Interviewer: The target is the MpsC domain-containing protein of a Na+-translocating membrane potential-generating system from Bacillota, possibly a single domain of it.

Target sequence: MTKSKKKLESELNEAFIKLHRDLIGRGPQEIKTYIVQDMIIARFKGVLTIEEKHLVNHQYGKKLVKQMRQVLREMYSQDFEKIVEQYTNCTVLSSHSDISTRMGERIEVFILDKNLEKLLD

Starting minibinder: VSEEVREFVYLMFSAFVELEVDVEEGMKMLEKIYEKAKKSKNPGVEIFKELSKEHLKFVRARQ

Predicted complex (target, then binder):
């Protein structure tokens, strides 16, 4: 089961990278995915564009970048949830997201209808 | 957030992504955003009008 969990985490990483690039036109630098009980936690690193990095340090402000990224996430969240459902055979009950403009990192948490970690044990 | 505001957020982000790969095309996208924002009567769109115009000046100065 440990191998199966690690394999599934790796498969999710690759699927998330591909989806991010296909939908947004730019992949993150790195994704780390963790299966923890009934949750999947994905950290997307290196997600800010050059222009967004400029905005967070200048007059346009980090709140604007956060607002724009939240809208983008709302536009595509169901596509990411479908990937989770396809790979895990679980239902996503909810998902939650935020972006750190300091780190250029997005975190996504998917809440599942089952304890996937235990099922993979 | 209104549907029109969501559209402008997408357009701005798309321009930012394009600026990383084709600066000339990215600048054209910012110009189109500005022109589209000028035609809108939605108060929530004013920030995109100002942002696209100001950011275009910044990108041009960087060239």
């Amino acid at each position: 089961m440990t191998k199966s969990k690690k394999k599934l985490e790796s498969e999710l990483n690759e699927a998330f990278i591909k989806l991010h690039r296909d939908l947004i036109g730019r992949g993150p630098q790195e994704i780390k995915t963790y299966i923890v009980q009934d949750m999947i936690i994905a950290r997307f690193k290196g997600v800010l564009t050059i222009e967004e990095k400029h905005l967070v340090n200048h007059q346009y402000g980090k709140k604007l970048v956060k607002q724009m990224r939240q809208v983008l996430r709302e536009m595509y969240s169901q596509d990411f949830e479908k990937i989770v459902e396809q790979y895990t055979n679980c239902t996503v009950l909810s998902s939650h997201s935020d972006i750190s403009t300091r780190m250029g990192e997005r975190i996504e948490v998917f809440i599942l209808d089952k304890n996937l970690e235990k099922l993979l044990d | 957030v209104s549907e029109e505001v969501r559209e402008f957020v997408y357009l701005m982000f798309s321009a930012f992504v394009e600026l990383e790969v084709d600066v000339e095309e990215g600048m054209k996208m910012l110009e189109k955003i500005y022109e589209k924002a000028k035609k809108s009567k939605n108060p929530g769109v004013e920030i995109f009008k100002e942002l696209s115009k100001e950011h275009l000046k910044f990108v041009r100065a960087r060239q």

Where do they meet?

Designer: The structures and binding effects described here are computed, not measured. Binder helices 1 and 3 cover a hydrophobic target patch that includes Leu55, Leu64, Met68, Leu72 and Met75. Beside it, binder Glu20 and Arg62 form salt bridges with target Arg26 and Glu51, respectively. Each candidate is compared with the reference, the best design so far.

Interviewer: Binder Arg6, in helix 1, has no steady target contact. In which direction does R6K move binding, if any?

Designer: Sharply upward in the prediction, so this becomes the reference. Lys6 rests against target Met75, and binder Glu20 gains packing against target Arg26. Lysine's hydrocarbon stem may suit methionine, though that hardly explains so large a gain.

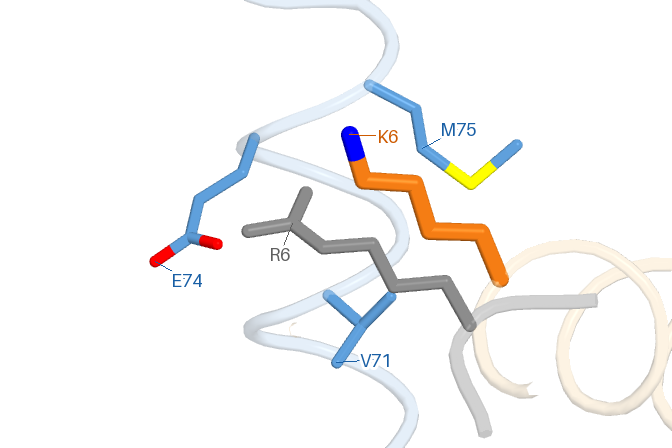
R6K, with the old side chain gray, the new one orange, and target Val71, Glu74 and Met75 blue. Dashes in these pictures mark polar contacts in a single prediction; the discussion ignores those that don't recur across predictions.

Interviewer: V1F changes the binder's first residue, which lies in a loop and touches target Val71. A stronger binder than the reference, or a weaker one?

Designer: A far weaker one, as modelled. Phe1 finds no steady partner, and the binder shifts on the target. The ring may be too bulky to sit where valine does.

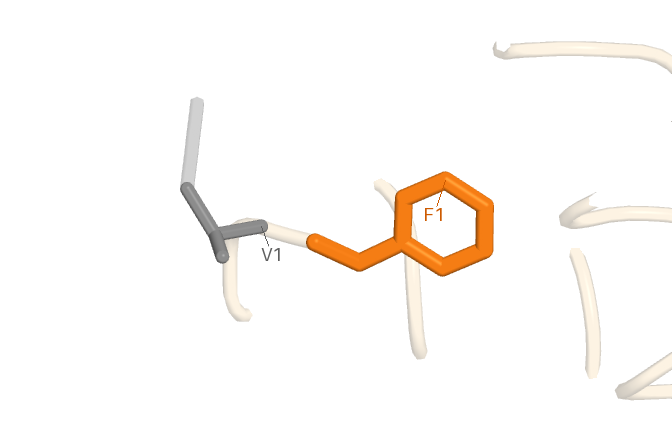
V1F, with the old binder laid onto the new pose and no target residue near enough to draw.

Interviewer: Binder Phe58, in helix 3, lies against target His54. Up, down or flat after F58L?

Designer: Predicted binding is up, and the mutation is kept. Leu58 meets target Leu55 and His58 instead, perhaps fitting there better than a flat ring. Helix 1 also trades several contacts, with binder Val1 and Val9 reaching target Met75, so the benefit may not be purely local.

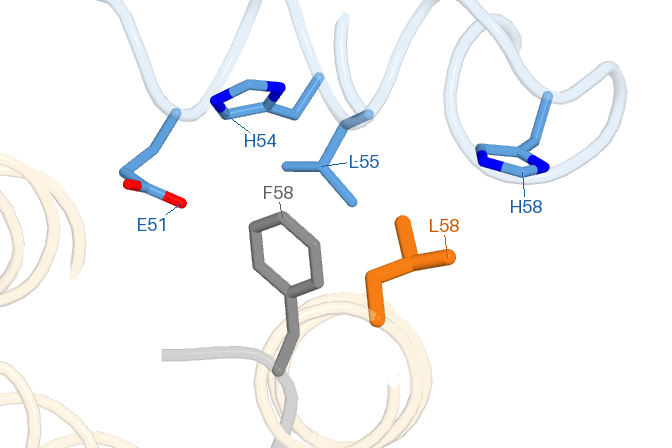
F58L beside target Glu51, His54, Leu55 and His58.

Interviewer: One turn away, binder Glu54 touches target Tyr60. Does E54L leave binding intact?

Designer: Yes, and it is predicted to improve it, so Leu54 joins the reference. It keeps Tyr60 and adds target Leu55 and His58, while binder Glu50 also reaches Tyr60. A nonpolar side chain probably suits this leucine and these rings better than a carboxylate.

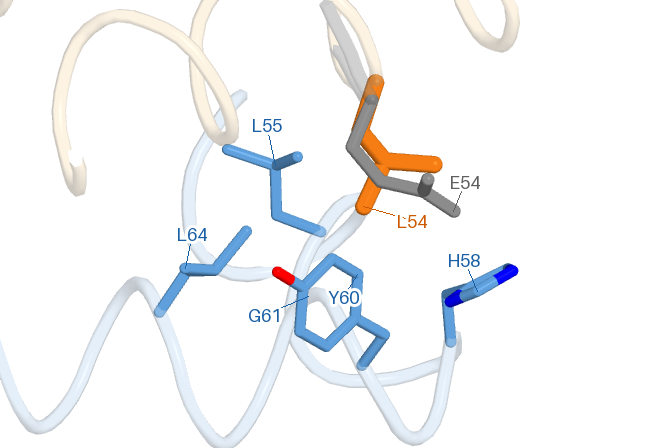
E54L among target Leu55, His58, Tyr60 and Leu64.

Interviewer: K6R restores arginine where binder Lys6 touches target Met75. Does that hurt or help?

Designer: Neither, by the prediction, and Lys6 stays. Arginine now reaches Met75 too. Lysine's earlier advantage may therefore depend on the rest of the binder, which has since changed.

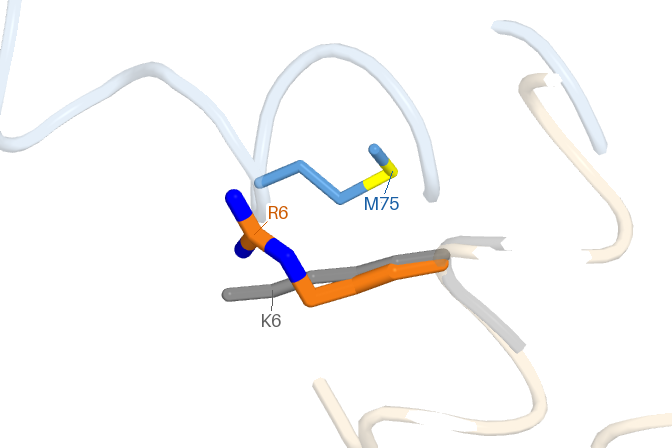
K6R next to target Met75.

Interviewer: Binder Ile47, in helix 3, contacts target Gln67. Is I47N a gain-of-binding mutation?

Designer: No, it loses a great deal of predicted binding. Asn47 hydrogen-bonds to target Tyr60 and touches Leu64, while helix 1 contacts rearrange. The new bond probably cannot repay the cost of putting a polar amide against a largely nonpolar surface.

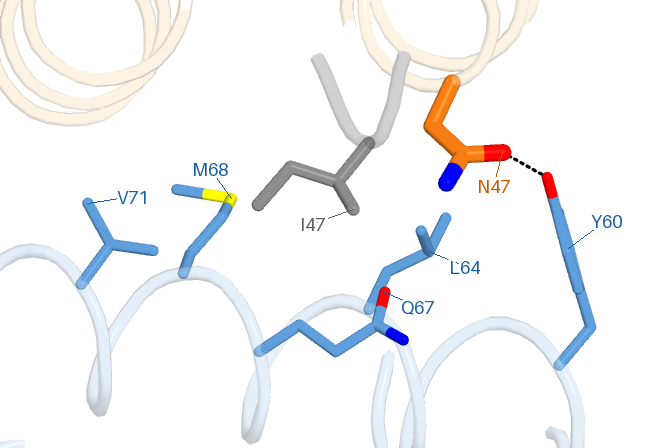
I47N with target Tyr60, Leu64, Gln67, Met68 and Val71.

Interviewer: I47V shortens that same isoleucine beside target Gln67. Which way does binding move?

Designer: There is no clear computed change, so the reference stands. Val47 keeps Gln67 and also touches target Leu64. A smaller branched hydrophobic residue apparently does the same job.

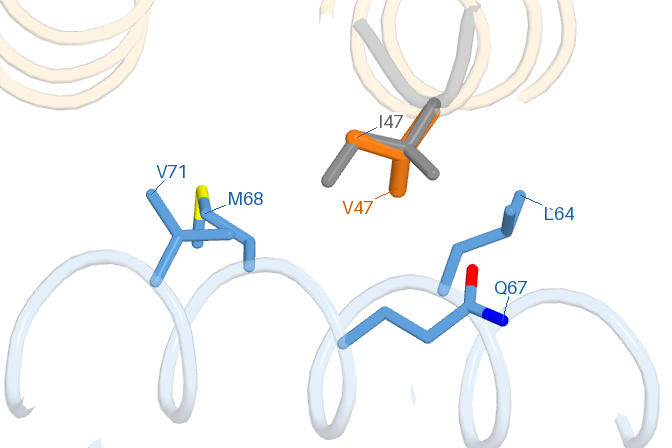
I47V facing target Leu64, Gln67, Met68 and Val71.

Interviewer: Binder Arg62, at the end of helix 3, pairs with target Glu51 and leans on His54. Is the R62Y candidate stronger or weaker?

Designer: Weaker, in the prediction. Tyr62 makes no lasting target contact, although binder Ile47 picks up target Met68. The likely cost is the salt bridge, which a neutral ring cannot supply.

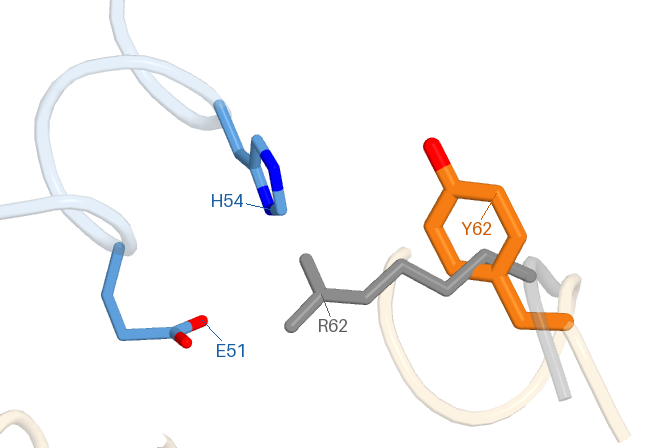
R62Y near target Glu51 and His54.

Interviewer: In helix 1, binder Tyr10 touches target Met75, while binder Glu20 bridges to target Arg26 and touches Ile50. Up, down or flat after Y10Q+E20L?

Designer: Modelled binding is down. Gln10 only grazes target Tyr76, and Leu20 keeps Ile50 but loses the salt bridge. Either the missing ring or the missing charge could be responsible; this candidate cannot separate them.

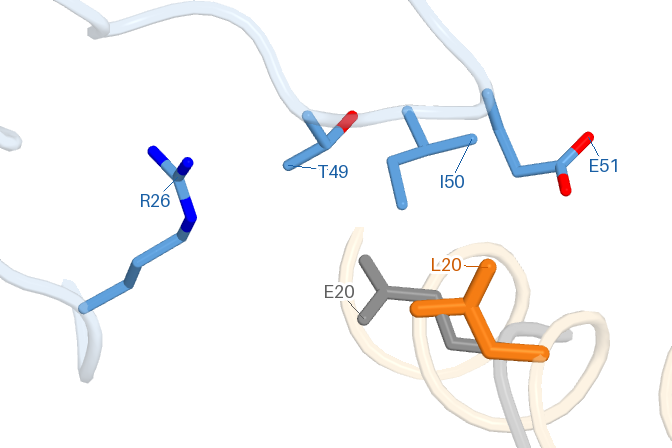
E20L with target Arg26, Thr49, Ile50 and Glu51.

Interviewer: I47W puts a large ring where binder Ile47 meets target Gln67. Does binding remain intact?

Designer: Yes, predicted binding is essentially untouched, and Ile47 stays. Trp47 spreads across target Leu64, Gln67, Met68 and Val71, but binder Phe48 loses Met68 and binder Glu50 loses Leu64. The ring may simply take over surface its neighbours already cover.

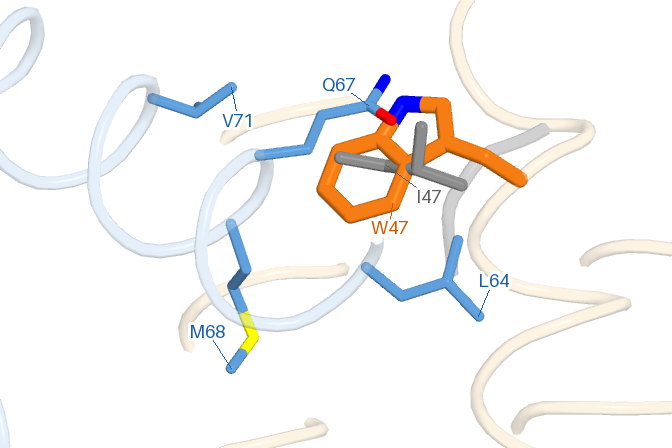
I47W against target Leu64, Gln67, Met68 and Val71.

Interviewer: Binder Phe13, in helix 1, nestles among target Ile24, Thr49, Glu52, Met68, Arg69 and Leu72, and binder Leu58 touches target His58. Does F13G+L58F hurt or help?

Designer: It hurts badly in the prediction, which gives no reliable bound arrangement to read contacts from. Glycine would empty the pocket and could loosen the helix, making it the main suspect. It is not tried alone, though, and L58F also reverses an earlier favorable mutation.

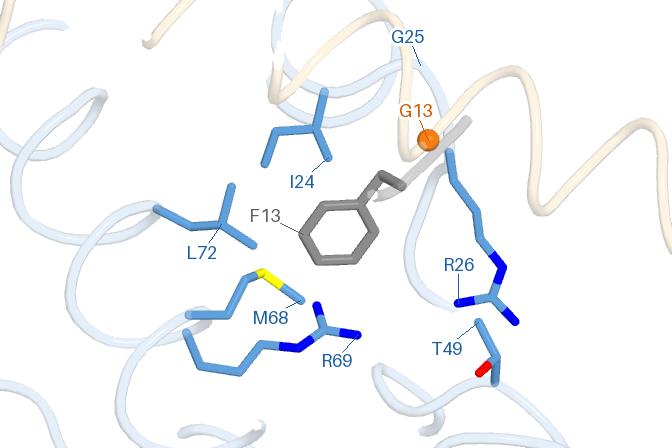
F13G with surrounding target residues, including Ile24, Thr49, Met68, Arg69 and Leu72.

Interviewer: Binder Leu51, in helix 3, contacts target Leu55, Leu64 and Met68. Should L51V count as a gain of binding?

Designer: No, it is expected to lose binding. Val51 keeps Leu64 and Met68 but misses Leu55, and binder Glu50 and Leu58 lose packing as well. Despite contacts gained elsewhere, valine seems too short to span this patch.

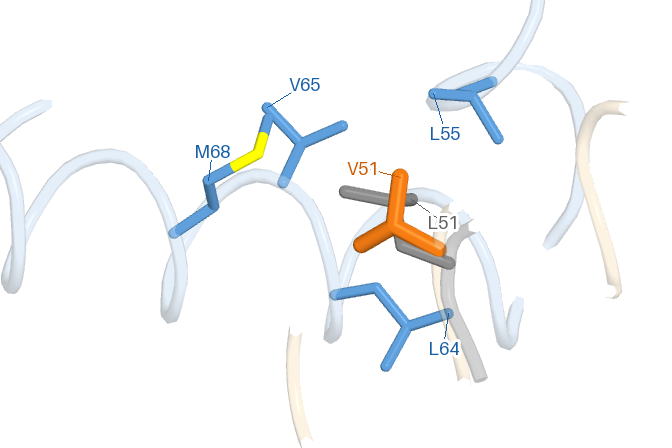
L51V among target Leu55, Leu64, Val65 and Met68.

Interviewer: Binder Val17, in helix 1, just brushes target Arg26, and binder Glu24, in helix 2, has no steady target contact. Which direction does binding take with V17L+E24D?

Designer: Upward, as computed, and both mutations enter the reference. Leu17 settles against Gly25 and Arg26 in a target loop, while Asp24 still has no steady partner. Leucine's longer reach is a plausible explanation, but neither mutation is assessed alone.

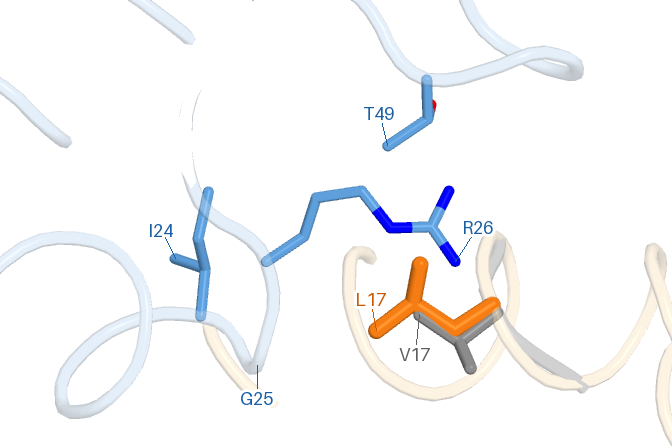
V17L beside target Ile24, Gly25, Arg26 and Thr49.

Interviewer: E20H replaces the binder glutamate that pairs with target Arg26 and touches Ile50. A stronger binder or a weaker one?

Designer: A weaker one is predicted. His20 keeps Ile50 and hydrogen-bonds to target Glu51, but the salt bridge goes, as does binder Leu17's contact with Arg26. Both candidates lacking Glu20 fare worse, suggesting that a negative charge belongs here.

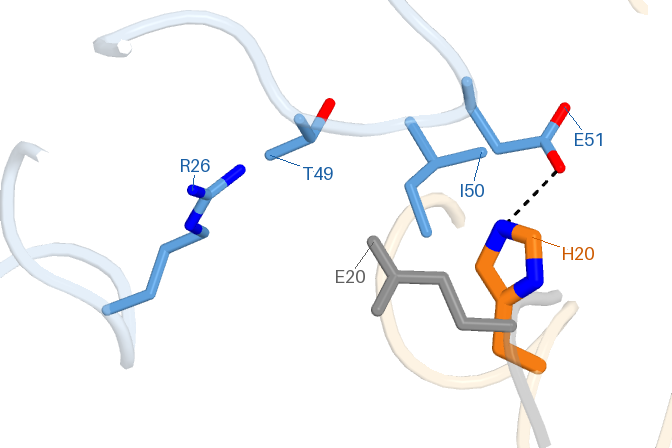
E20H near target Arg26, Thr49, Ile50 and Glu51.

Interviewer: Binder His55, in helix 3, hydrogen-bonds to target Glu51 and lies against it and Leu55. Up, down or flat after H55S?

Designer: Flat in the prediction, so His55 stays. Ser55 preserves the hydrogen bond but gives up target Leu55, which binder Leu58 now touches; other contacts come and go. The hydrogen bond may matter more here than side-chain size.

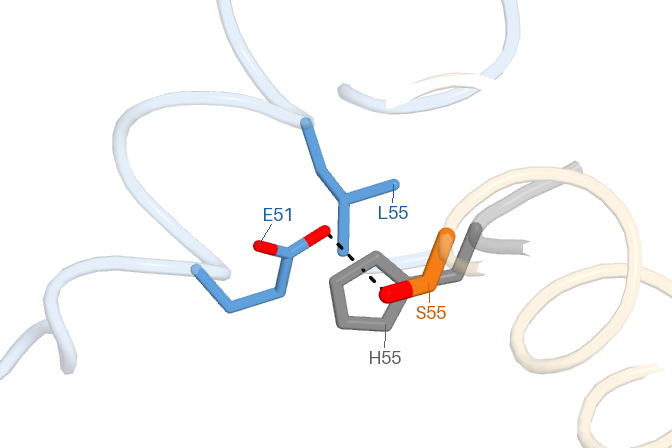
H55S with target Glu51 and Leu55.

Interviewer: K6E reverses the charge of binder Lys6, which rests on target Met75. Does it leave binding intact?

Designer: Yes, modelled binding is about the same, and the reference keeps Lys6. Glu6 also touches Met75. In these later backgrounds, lysine, arginine and glutamate perform alike, suggesting that the contact uses their hydrocarbon stems regardless of charge.

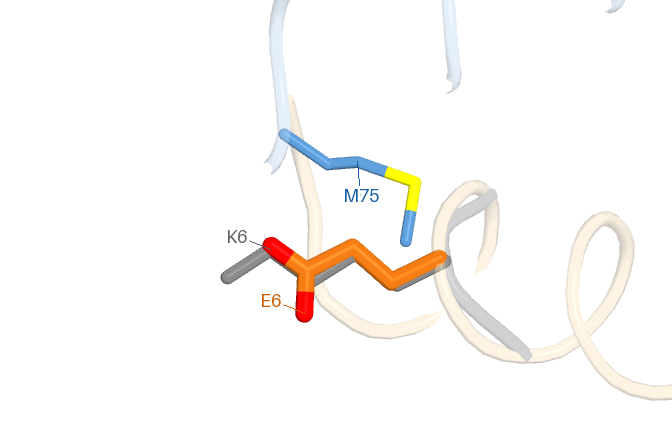
K6E next to target Met75.

Interviewer: Which design ranks highest overall?

Designer: The one carrying R6K+V17L+E24D+E54L+F58L, which is predicted to bind far better than the start and has a confidently modelled interface.

Its sequence: VSEEVKEFVYLMFSAFLELEVDVDEGMKMLEKIYEKAKKSKNPGVEIFKELSKLHLKLVRARQ

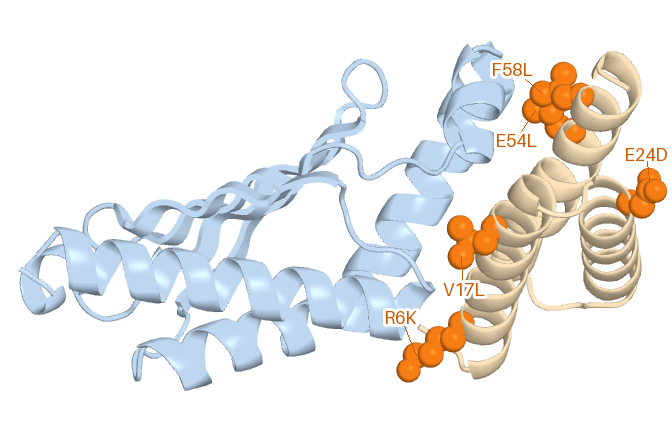
The whole final complex, with the target pale blue, the binder pale orange and side chains that differ from the start as orange spheres.

Interviewer: What does this target want from a binder?

Designer: The predictions favor a hydrophobic core with matched charges at its edge. On binder helix 1, that means Phe13 in the pocket by target Met68 and Leu72, supported by Val9, Tyr10, Met12 and Phe16, and probably a leucine at 17 to reach the target loop. On helix 3, they favor leucines at 51, 54 and 58, covering the target surface from Leu55 to Met68. Position 47 accepts hydrophobic residues from valine to tryptophan.

At the edge, they favor binder Glu20 opposite target Arg26 and binder Arg62 opposite target Glu51. Binder position 55 can hydrogen-bond to Glu51 through histidine or serine, and position 6 tolerates either charge.

They disfavor giving up either salt bridge, shortening binder Leu51, placing asparagine at 47 or phenylalanine at 1, and, most likely, stripping the ring from position 13. At both 20 and 47, a new hydrogen bond does not make up for the predicted binding lost with the original side chain.